Mutations in a nanobody designed against an Embleya protein

The target is an aldehyde dehydrogenase domain-containing protein from Embleya.

Target sequence, possibly a single domain: METFEVLIYPYNPQDMPPTARGPAVRSATVRPTGEEGATGHPRYAGDGVQADIDPTTGTVEAITVDGAELEDGWSARVADA

Starting nanobody, numbered sequentially along the chain: QVQLQESGGGLVQPGGSLRLSCAASGSTSSIKVMGWYRQVPGKERELVATIGDSGRTLFADSARGRFTISRGNAKNTVYLQMNNLKPEDTAVYYCWSFSRGEDPYFTWGQGTQVTVSS

Co-folded model of the target and the binder:
């Protein structure tokens, strides 16, 4: 069964050099729900996180954490394997 | 520049409670997020809880339901209330902050020891 590890940051990593980046402030293991999100990508869920993820690129869209959208300036990404 | 000072650690029996405090000083108006990490010797630091400048909180699964995070009235102090403590919660707890501005950066405190043992 395909799963992703989703990492959440209170900043966009592109705004910081790799050596100055801090750890993620939340991680979640998410699994396919069998449904698609409004953007057409498969919907994943787990550990209180729901996200629409393009499995070919790892792009995270429409993420909610504990039922709320991310604040402006926050970001989410799939962990590299 | 921001400086962080933790306090409130100590020895507690399983099932007990502790409240950790983190006081920020310096350029505190640039702080966007504060929170807590912990580290067991020989392991990497792991997230416990965060609180953003809007007041929104996030928790690691291990802390959800047992810990709460809040800000003091002055907004430069963050608290971690830890209830129903377990031996697995034994670690050094680090306050941290993320400051945004022209030069975004993280700051870490010195750490405070929490020991849960009978």
């Amino acid at each position: 069964m395909e799963t992703f590890e989703v990492l959440i940051y209170p900043y966009n990593p592109q705004d910081m050099p790799p050596t100055a980046r801090g750890p993620a402030v939340r991680s979640a293991t998410v699994r396919p729900t069998g449904e698609e999100g409004a953007t057409g990508h498969p919907r994943y869920a787990g550990d209180g996180v729901q996200a629409d993820i393009d499995p070919t690129t790892g792009t995270v869209e429409a993420i909610t954490v504990d039922g709320a959208e991310l604040e402006d300036g926050w970001s989410a990404r799939v962990a590299d394997a | 520049q921001v400086q962080l000072q933790e306090s409130g650690g100590g020895l507690v029996q399983p099932g007990g409670s502790l409240r950790l405090s983190c006081a920020a000083s310096g350029s505190t108006s640039s702080i966007k997020v504060m929170g807590w990490y912990r580290q067991v010797p020989g392991k990497e630091r792991e997230l416990v809880a965060t609180i953003g400048d809007s007041g929104r909180t996030l928790f690691a699964d291990s802390a959800r339901g047992r810990f709460t995070i809040s800000r003091g009235n002055a907004k430069n102090t963050v608290y971690l209330q830890m209830n129903n403590l377990k031996p697995e919660d034994t670690a050094v707890y680090y306050c941290w902050s993320f400051s945004r501005g022209e030069d975004p950066y993280f700051t870490w405190g010195q750490g405070t020891q929490v020991t849960v043992s009978s």

All structures and binding effects described here come from a model, and none has been measured experimentally.

Trial 1 makes R56K and F59W in the nanobody's CDR2, with F98H and P104R in CDR3. Predicted affinity is lower. Neither the starting nanobody nor this variant can be placed reliably on the target, so contacts offer no explanation. The starting design remains the parent sequence, the best so far, on which the next trial is built.

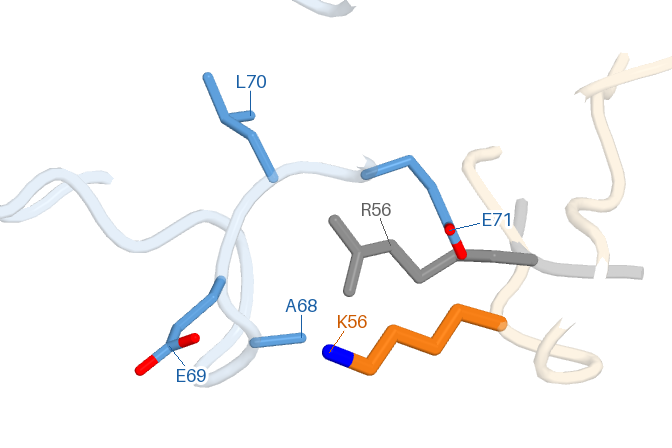
R56K near target Ala68, Glu69, Leu70 and Glu71, with the old side chain gray, the new one orange and target residues blue. Each close-up shows one of several predicted models, with close polar atoms joined by dashes; some don't hold up in repeat predictions, and the text doesn't count them.

Trial 2 makes F59Q alone, and predicted affinity is essentially unchanged. Exchanging this aromatic CDR2 side chain for a polar amide leaves the binding mode unresolved, and the mutation is not kept.

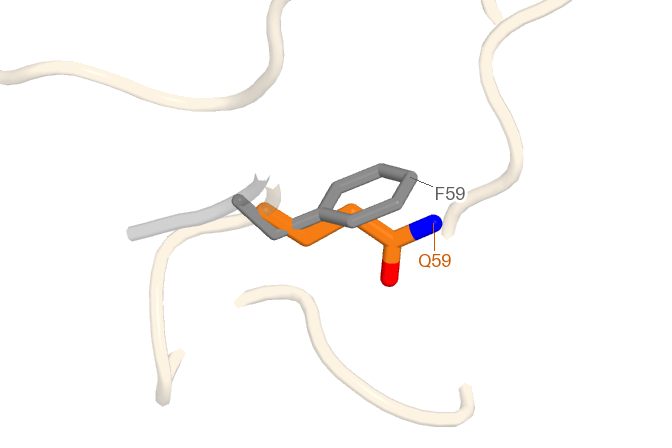
F59Q, with no target residue close enough to be drawn.

Trial 3 combines G52L in CDR2 with R100E and F106Q in CDR3. Predicted affinity is higher, and a defined binding mode emerges. Leu52 supplies a hydrophobic side chain where glycine had none, resting against target Glu71 and Trp74. Gln106 forms a hydrogen bond to the backbone of target Arg21, which a phenylalanine side chain cannot do. Glu100 has no persistent partner. The new contacts plausibly help, although the mutations are not separated, and all three enter the parent sequence.

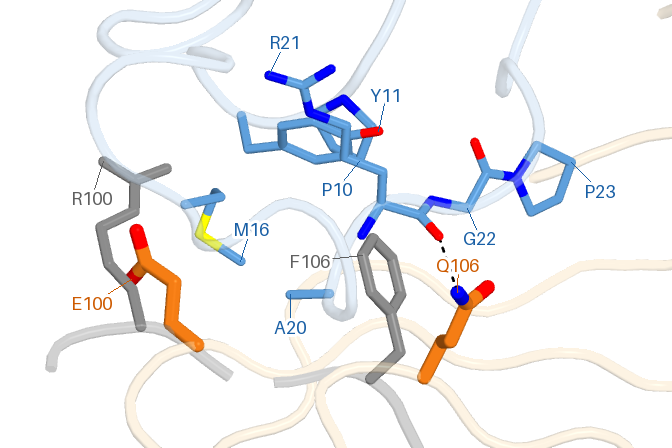
F106Q and R100E, with target Pro10, Tyr11, Met16 and Ala20 to Pro23.

Trial 4 introduces V33A in CDR1 and E100R, D103E and Q106F in CDR3. The variant has lower predicted affinity and loses its defined position. In the parent sequence, Val33 lies against target Pro10 and Gln106 bonds to the target Arg21 backbone, whereas Glu100 and Asp103 make no lasting contact. Trimming the valine and removing the amide are therefore the likelier causes. The mutations are discarded.

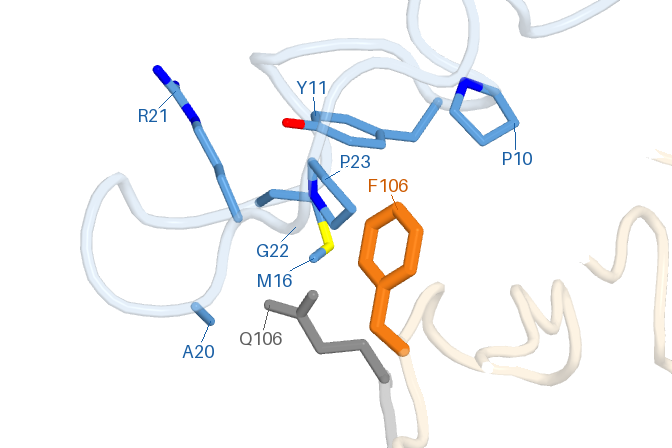
Q106F, with target Pro10, Tyr11, Met16 and Ala20 to Pro23.

Trial 5 makes F98W in CDR3, leaving predicted affinity about the same. Both phenylalanine and tryptophan sit against target Pro10, Tyr11 and Met16. This largely hydrophobic patch appears to accommodate the bigger ring without rewarding it, and Phe98 is retained.

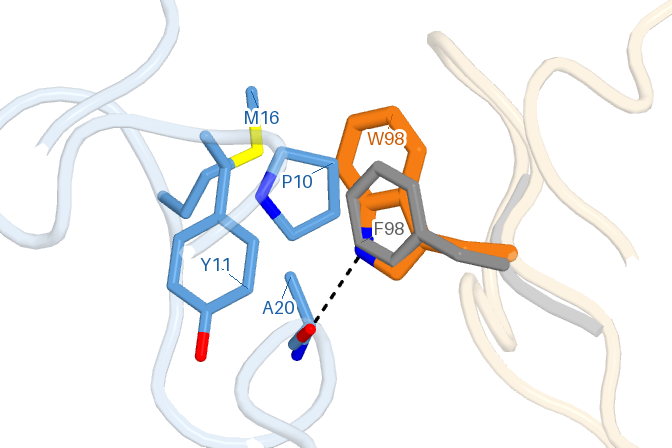
F98W, with target Pro10, Tyr11, Met16 and Ala20.

Trial 6 changes CDR2 through L52Y, S54D and T57R. Predicted affinity is much lower, and the complex becomes uncertain. Beforehand, Leu52 touches target Glu71 and Trp74, Ser54 only grazes Glu71, and Thr57 has no regular partner. Tyrosine may be too bulky for the leucine's place, and Asp54 may be repelled by the target glutamate, but the trial cannot distinguish these effects. None of the mutations is kept.

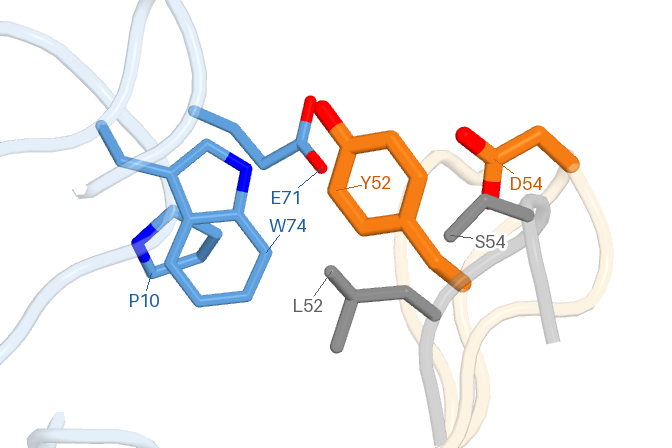
L52Y and S54D, with target Pro10, Glu71 and Trp74.

Trial 7 brings together M34T in CDR1, R56Q in CDR2, and F98Y and D103E in CDR3. The result is lower predicted affinity, with no dependable placement. Arg56 of the parent sequence forms a salt bridge with target Glu71 and hydrogen bonds to the backbone of target Val65 and Glu69, and neutral glutamine cannot replace the charge pairing. Tyr98 also adds a hydroxyl to the ring that faces target Pro10, Tyr11 and Met16. Either could contribute, while Met34 and Asp103 have no consistent contacts to lose. The variant is dropped.

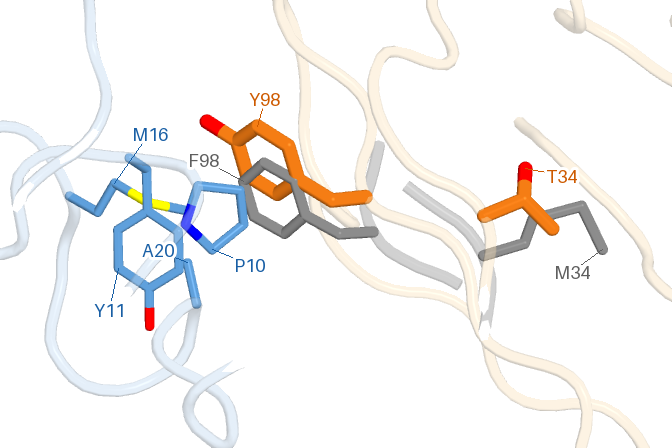
F98Y and M34T, with target Pro10, Tyr11, Met16 and Ala20.

Trial 8 makes S30G in CDR1 together with L52G, E100R and Q106F. Predicted affinity is lower, and the binding mode is again unresolved. The latter three mutations undo trial 3, removing the leucine beside target Glu71 and Trp74 and the glutamine that bonds to target Arg21. Since Ser30 does not engage the target, the reversions probably account for the decline. The parent sequence stands.

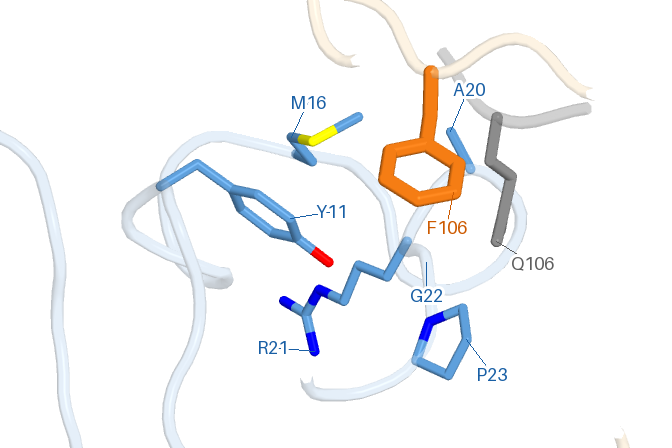
Q106F, with target Tyr11, Met16 and Ala20 to Pro23.

Trial 9 combines V33A, F59E and Q106E, and predicted affinity is far lower. The model no longer settles on an orientation. Alanine shortens the side chain that meets target Pro10, and Glu59 replaces a ring that only brushes target Arg26. Glutamate resembles Gln106 in shape but lacks its hydrogen-bond donor, so it should suit the target Arg21 backbone poorly. The individual effects are unknown, and all three mutations are discarded.

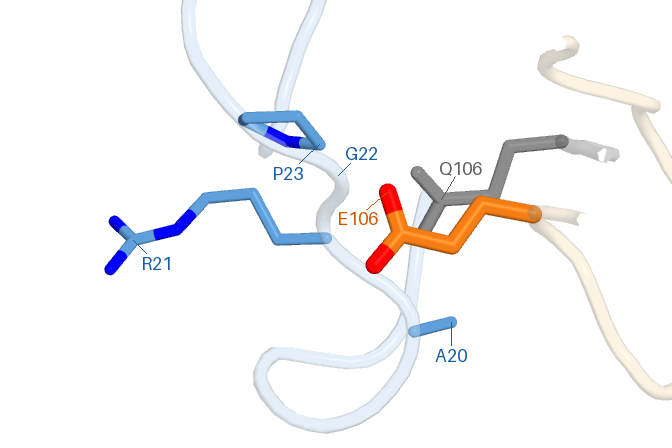
Q106E, with target Ala20, Arg21, Gly22 and Pro23.

Trial 10 makes R56A alone. Predicted affinity is much lower, and the nanobody cannot be positioned with confidence. Alanine can form neither the salt bridge to target Glu71 nor the side-chain hydrogen bonds to the backbone of target Val65 and Glu69. This single mutation shows that the position matters in the model and suggests that this acidic stretch of the target needs a long, positively charged partner. Arg56 is retained.

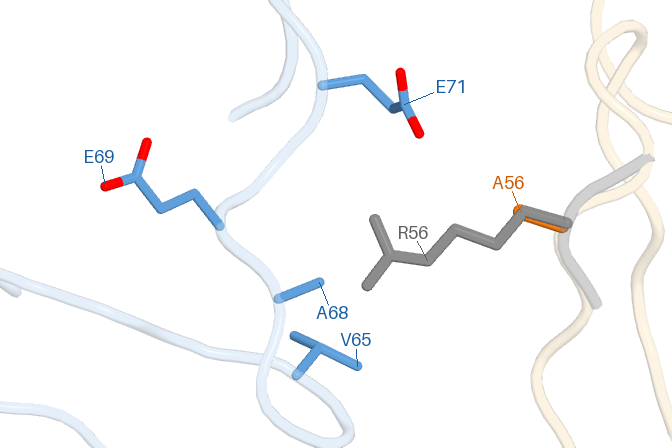
R56A, laid onto the parent sequence's pose, with target Val65, Ala68, Glu69 and Glu71.

Trial 11 makes L58Y in CDR2, giving higher predicted affinity. Leu58 contacts target Trp74, whereas Tyr58 lies along target Arg26 and hydrogen bonds to the backbone of Ser27 in the same strand. A flat ring with a hydroxyl is well suited to both roles. The surrounding interface also adjusts: nanobody Lys32 gains a salt bridge to target Glu71 and contact with Trp74, and nanobody Val33 reaches target Val25. In exchange, Leu52 and Arg56 release target Glu71, and Arg56 loses its bond to target Glu69. The net gain belongs to L58Y, which joins the parent sequence.

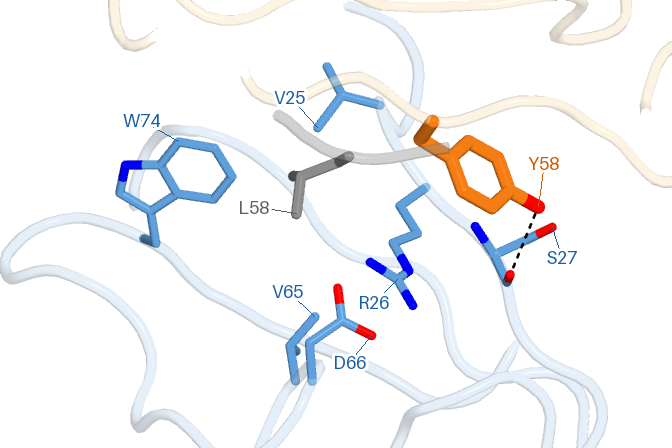
L58Y, with target Val25, Arg26, Ser27, Val65, Asp66 and Trp74.

Trial 12 introduces T50S and L52I in CDR2 and E100K in CDR3. This variant has much lower predicted affinity and no reliable binding mode. Thr50 both touches target Val25 and hydrogen bonds to its backbone, and serine keeps the hydroxyl but gives up the methyl group. Isoleucine branches closer to the backbone than Leu52 and may fit target Trp74 less well. Lys100 reverses a charge that only marginally meets target Asp72. Altered packing is a plausible but unisolated cause, and the mutations are not kept.

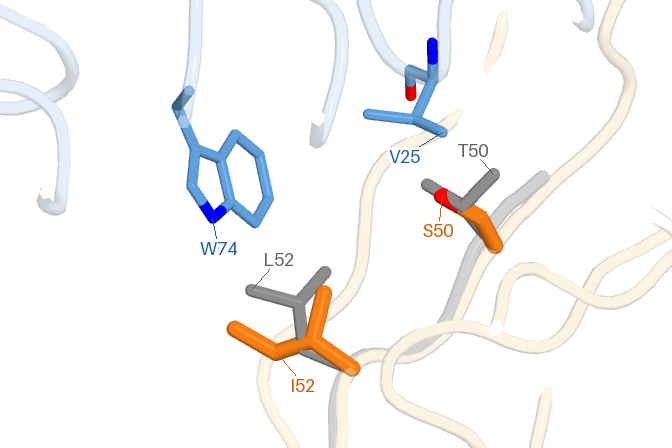
L52I and T50S, laid onto the parent sequence's pose, with target Val25 and Trp74.

Trial 13 makes T50L alone, and predicted affinity is far lower. The complex is no longer well defined. Leucine has no hydroxyl to offer the target Val25 backbone and needs more room than Thr50. Taken with trial 12, this suggests that the site favors threonine's compact pairing of hydroxyl and methyl groups, although serine appears only alongside other mutations. Thr50 stays.

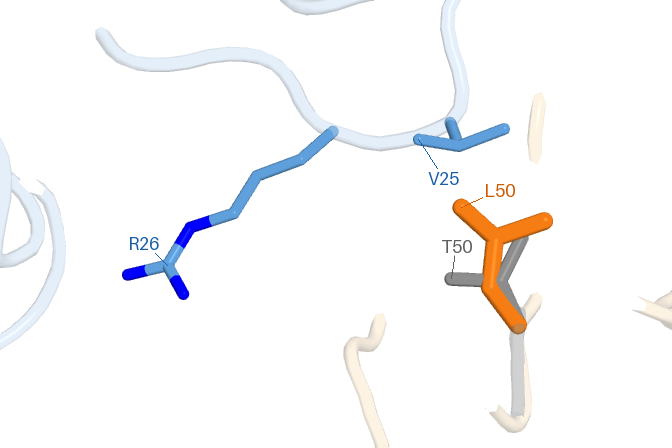
T50L, laid onto the parent sequence's pose, with target Val25 and Arg26.

Trial 14 combines I31S and M34T in CDR1 with P104Q in CDR3. Predicted affinity is higher. Positions 31 and 34 make no stable target contact before or after, and Gln104 gives up the proline's contact with target Met16. Nearby, nanobody Lys32 loses its salt bridge to target Glu71 but now rests on target Pro10 and hydrogen bonds to its backbone. The benefit may thus be indirect, through the shape of the loops. All three mutations are carried forward, including M34T, which was also present in the discarded variant of trial 7.

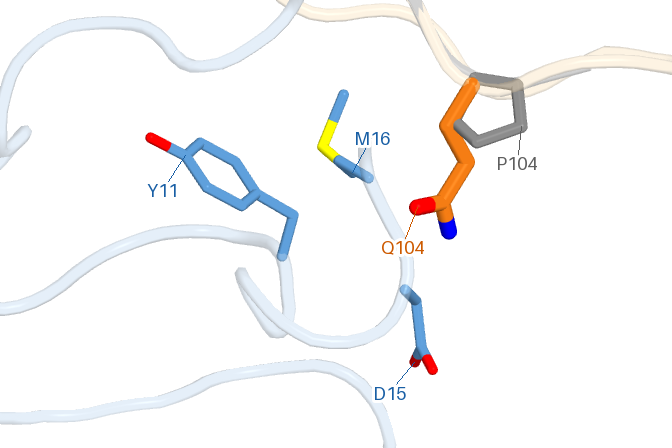
P104Q, with target Tyr11, Asp15 and Met16.

Trial 15 makes T28I in CDR1, D53N and R56K in CDR2, and S99F in CDR3. Together they give higher predicted affinity. Arg56 by now pairs with target Asp66, and Lys56 preserves that salt bridge while lying closely against the aspartate, though it also approaches the like charge of target Arg26. Positions 28, 53 and 99 have no sustained contacts in either design. Elsewhere, nanobody Lys32 gains a hydrogen bond to the target Gly73 backbone, and Val33 loses contact with target Trp74. The contacts do not single out a cause, and all four mutations enter the parent sequence. R56K also appears in trial 1, but with different accompanying mutations and no defined interface.

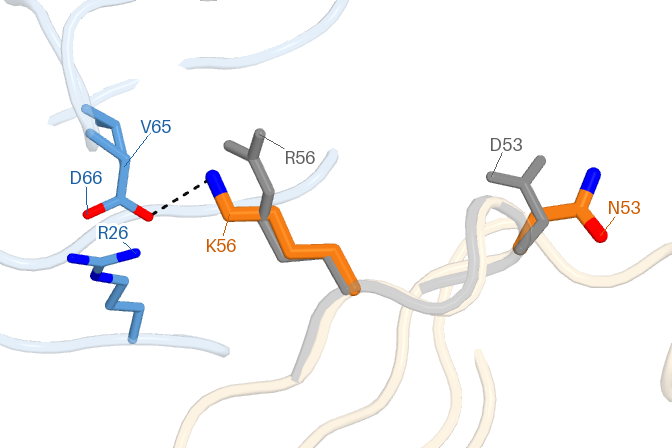
R56K and D53N, with target Arg26, Val65 and Asp66.

Trial 16 makes W96I at the base of CDR3. Predicted affinity is much lower, and the placement becomes unreliable. Trp96 spreads across target Gly22, Pro23 and Val25. Isoleucine is also hydrophobic, but probably cannot cover this surface as the broad, flat indole does. The mutation is discarded.

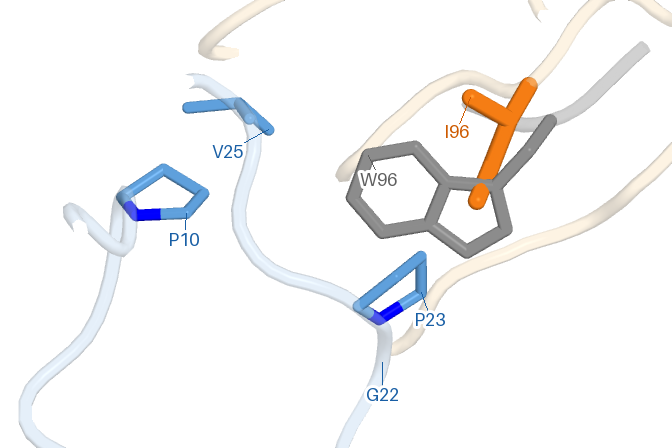
W96I, with target Pro10, Gly22, Pro23 and Val25.

The best design overall comes from trial 15, with a confidently modelled interface and much higher predicted affinity than the start. It carries T28I, I31S, M34T, G52L, D53N, R56K, L58Y, S99F, R100E, P104Q and F106Q.

Final nanobody sequence: QVQLQESGGGLVQPGGSLRLSCAASGSISSSKVTGWYRQVPGKERELVATILNSGKTYFADSARGRFTISRGNAKNTVYLQMNNLKPEDTAVYYCWSFFEGEDQYQTWGQGTQVTVSS

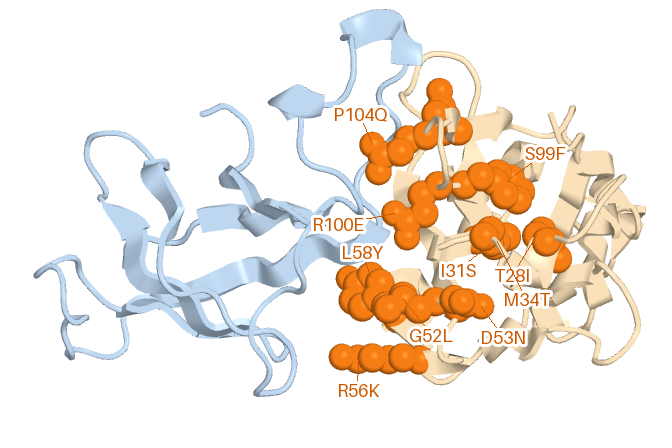
The whole final complex, with the target pale blue, the nanobody pale orange and side chains that differ from the start as orange spheres.

The predictions favor a binder that covers the target's loop and strand from Arg21 to Ser27. The best-supported choices are a broad aromatic, Trp96, over target Gly22, Pro23 and Val25, a compact hydrogen-bonding Thr50 at target Val25, and Tyr58 along target Arg26 and Ser27. Position 56 favors a long, positive side chain facing the target's acidic residues, finally Asp66. Framework residues add to this surface, although none is varied: Tyr37 and Trp108 meet target Pro23, Tyr37 bonds to the target Ala24 backbone, and Leu47 lies against target Val25 and Arg26.

Around this core, the predictions favor phenylalanine or tryptophan at position 98 for target Pro10, Tyr11 and Met16. With less direct evidence, they favor Val33 against target Pro10 and Val25, Leu52 against target Trp74, and Gln106, which in the final model rests on target Arg21 and Gly22. Lys32 links the target's Pro10 and Gly73 backbones and touches Trp74. The clearest changes to avoid are shrinking Trp96, replacing Thr50 with a larger nonpolar residue and truncating the basic side chain at position 56. Like-charge approaches remain between nanobody Lys56 and target Arg26 and between nanobody Asp61 and target Asp47, and whether relieving them would raise predicted affinity is untested.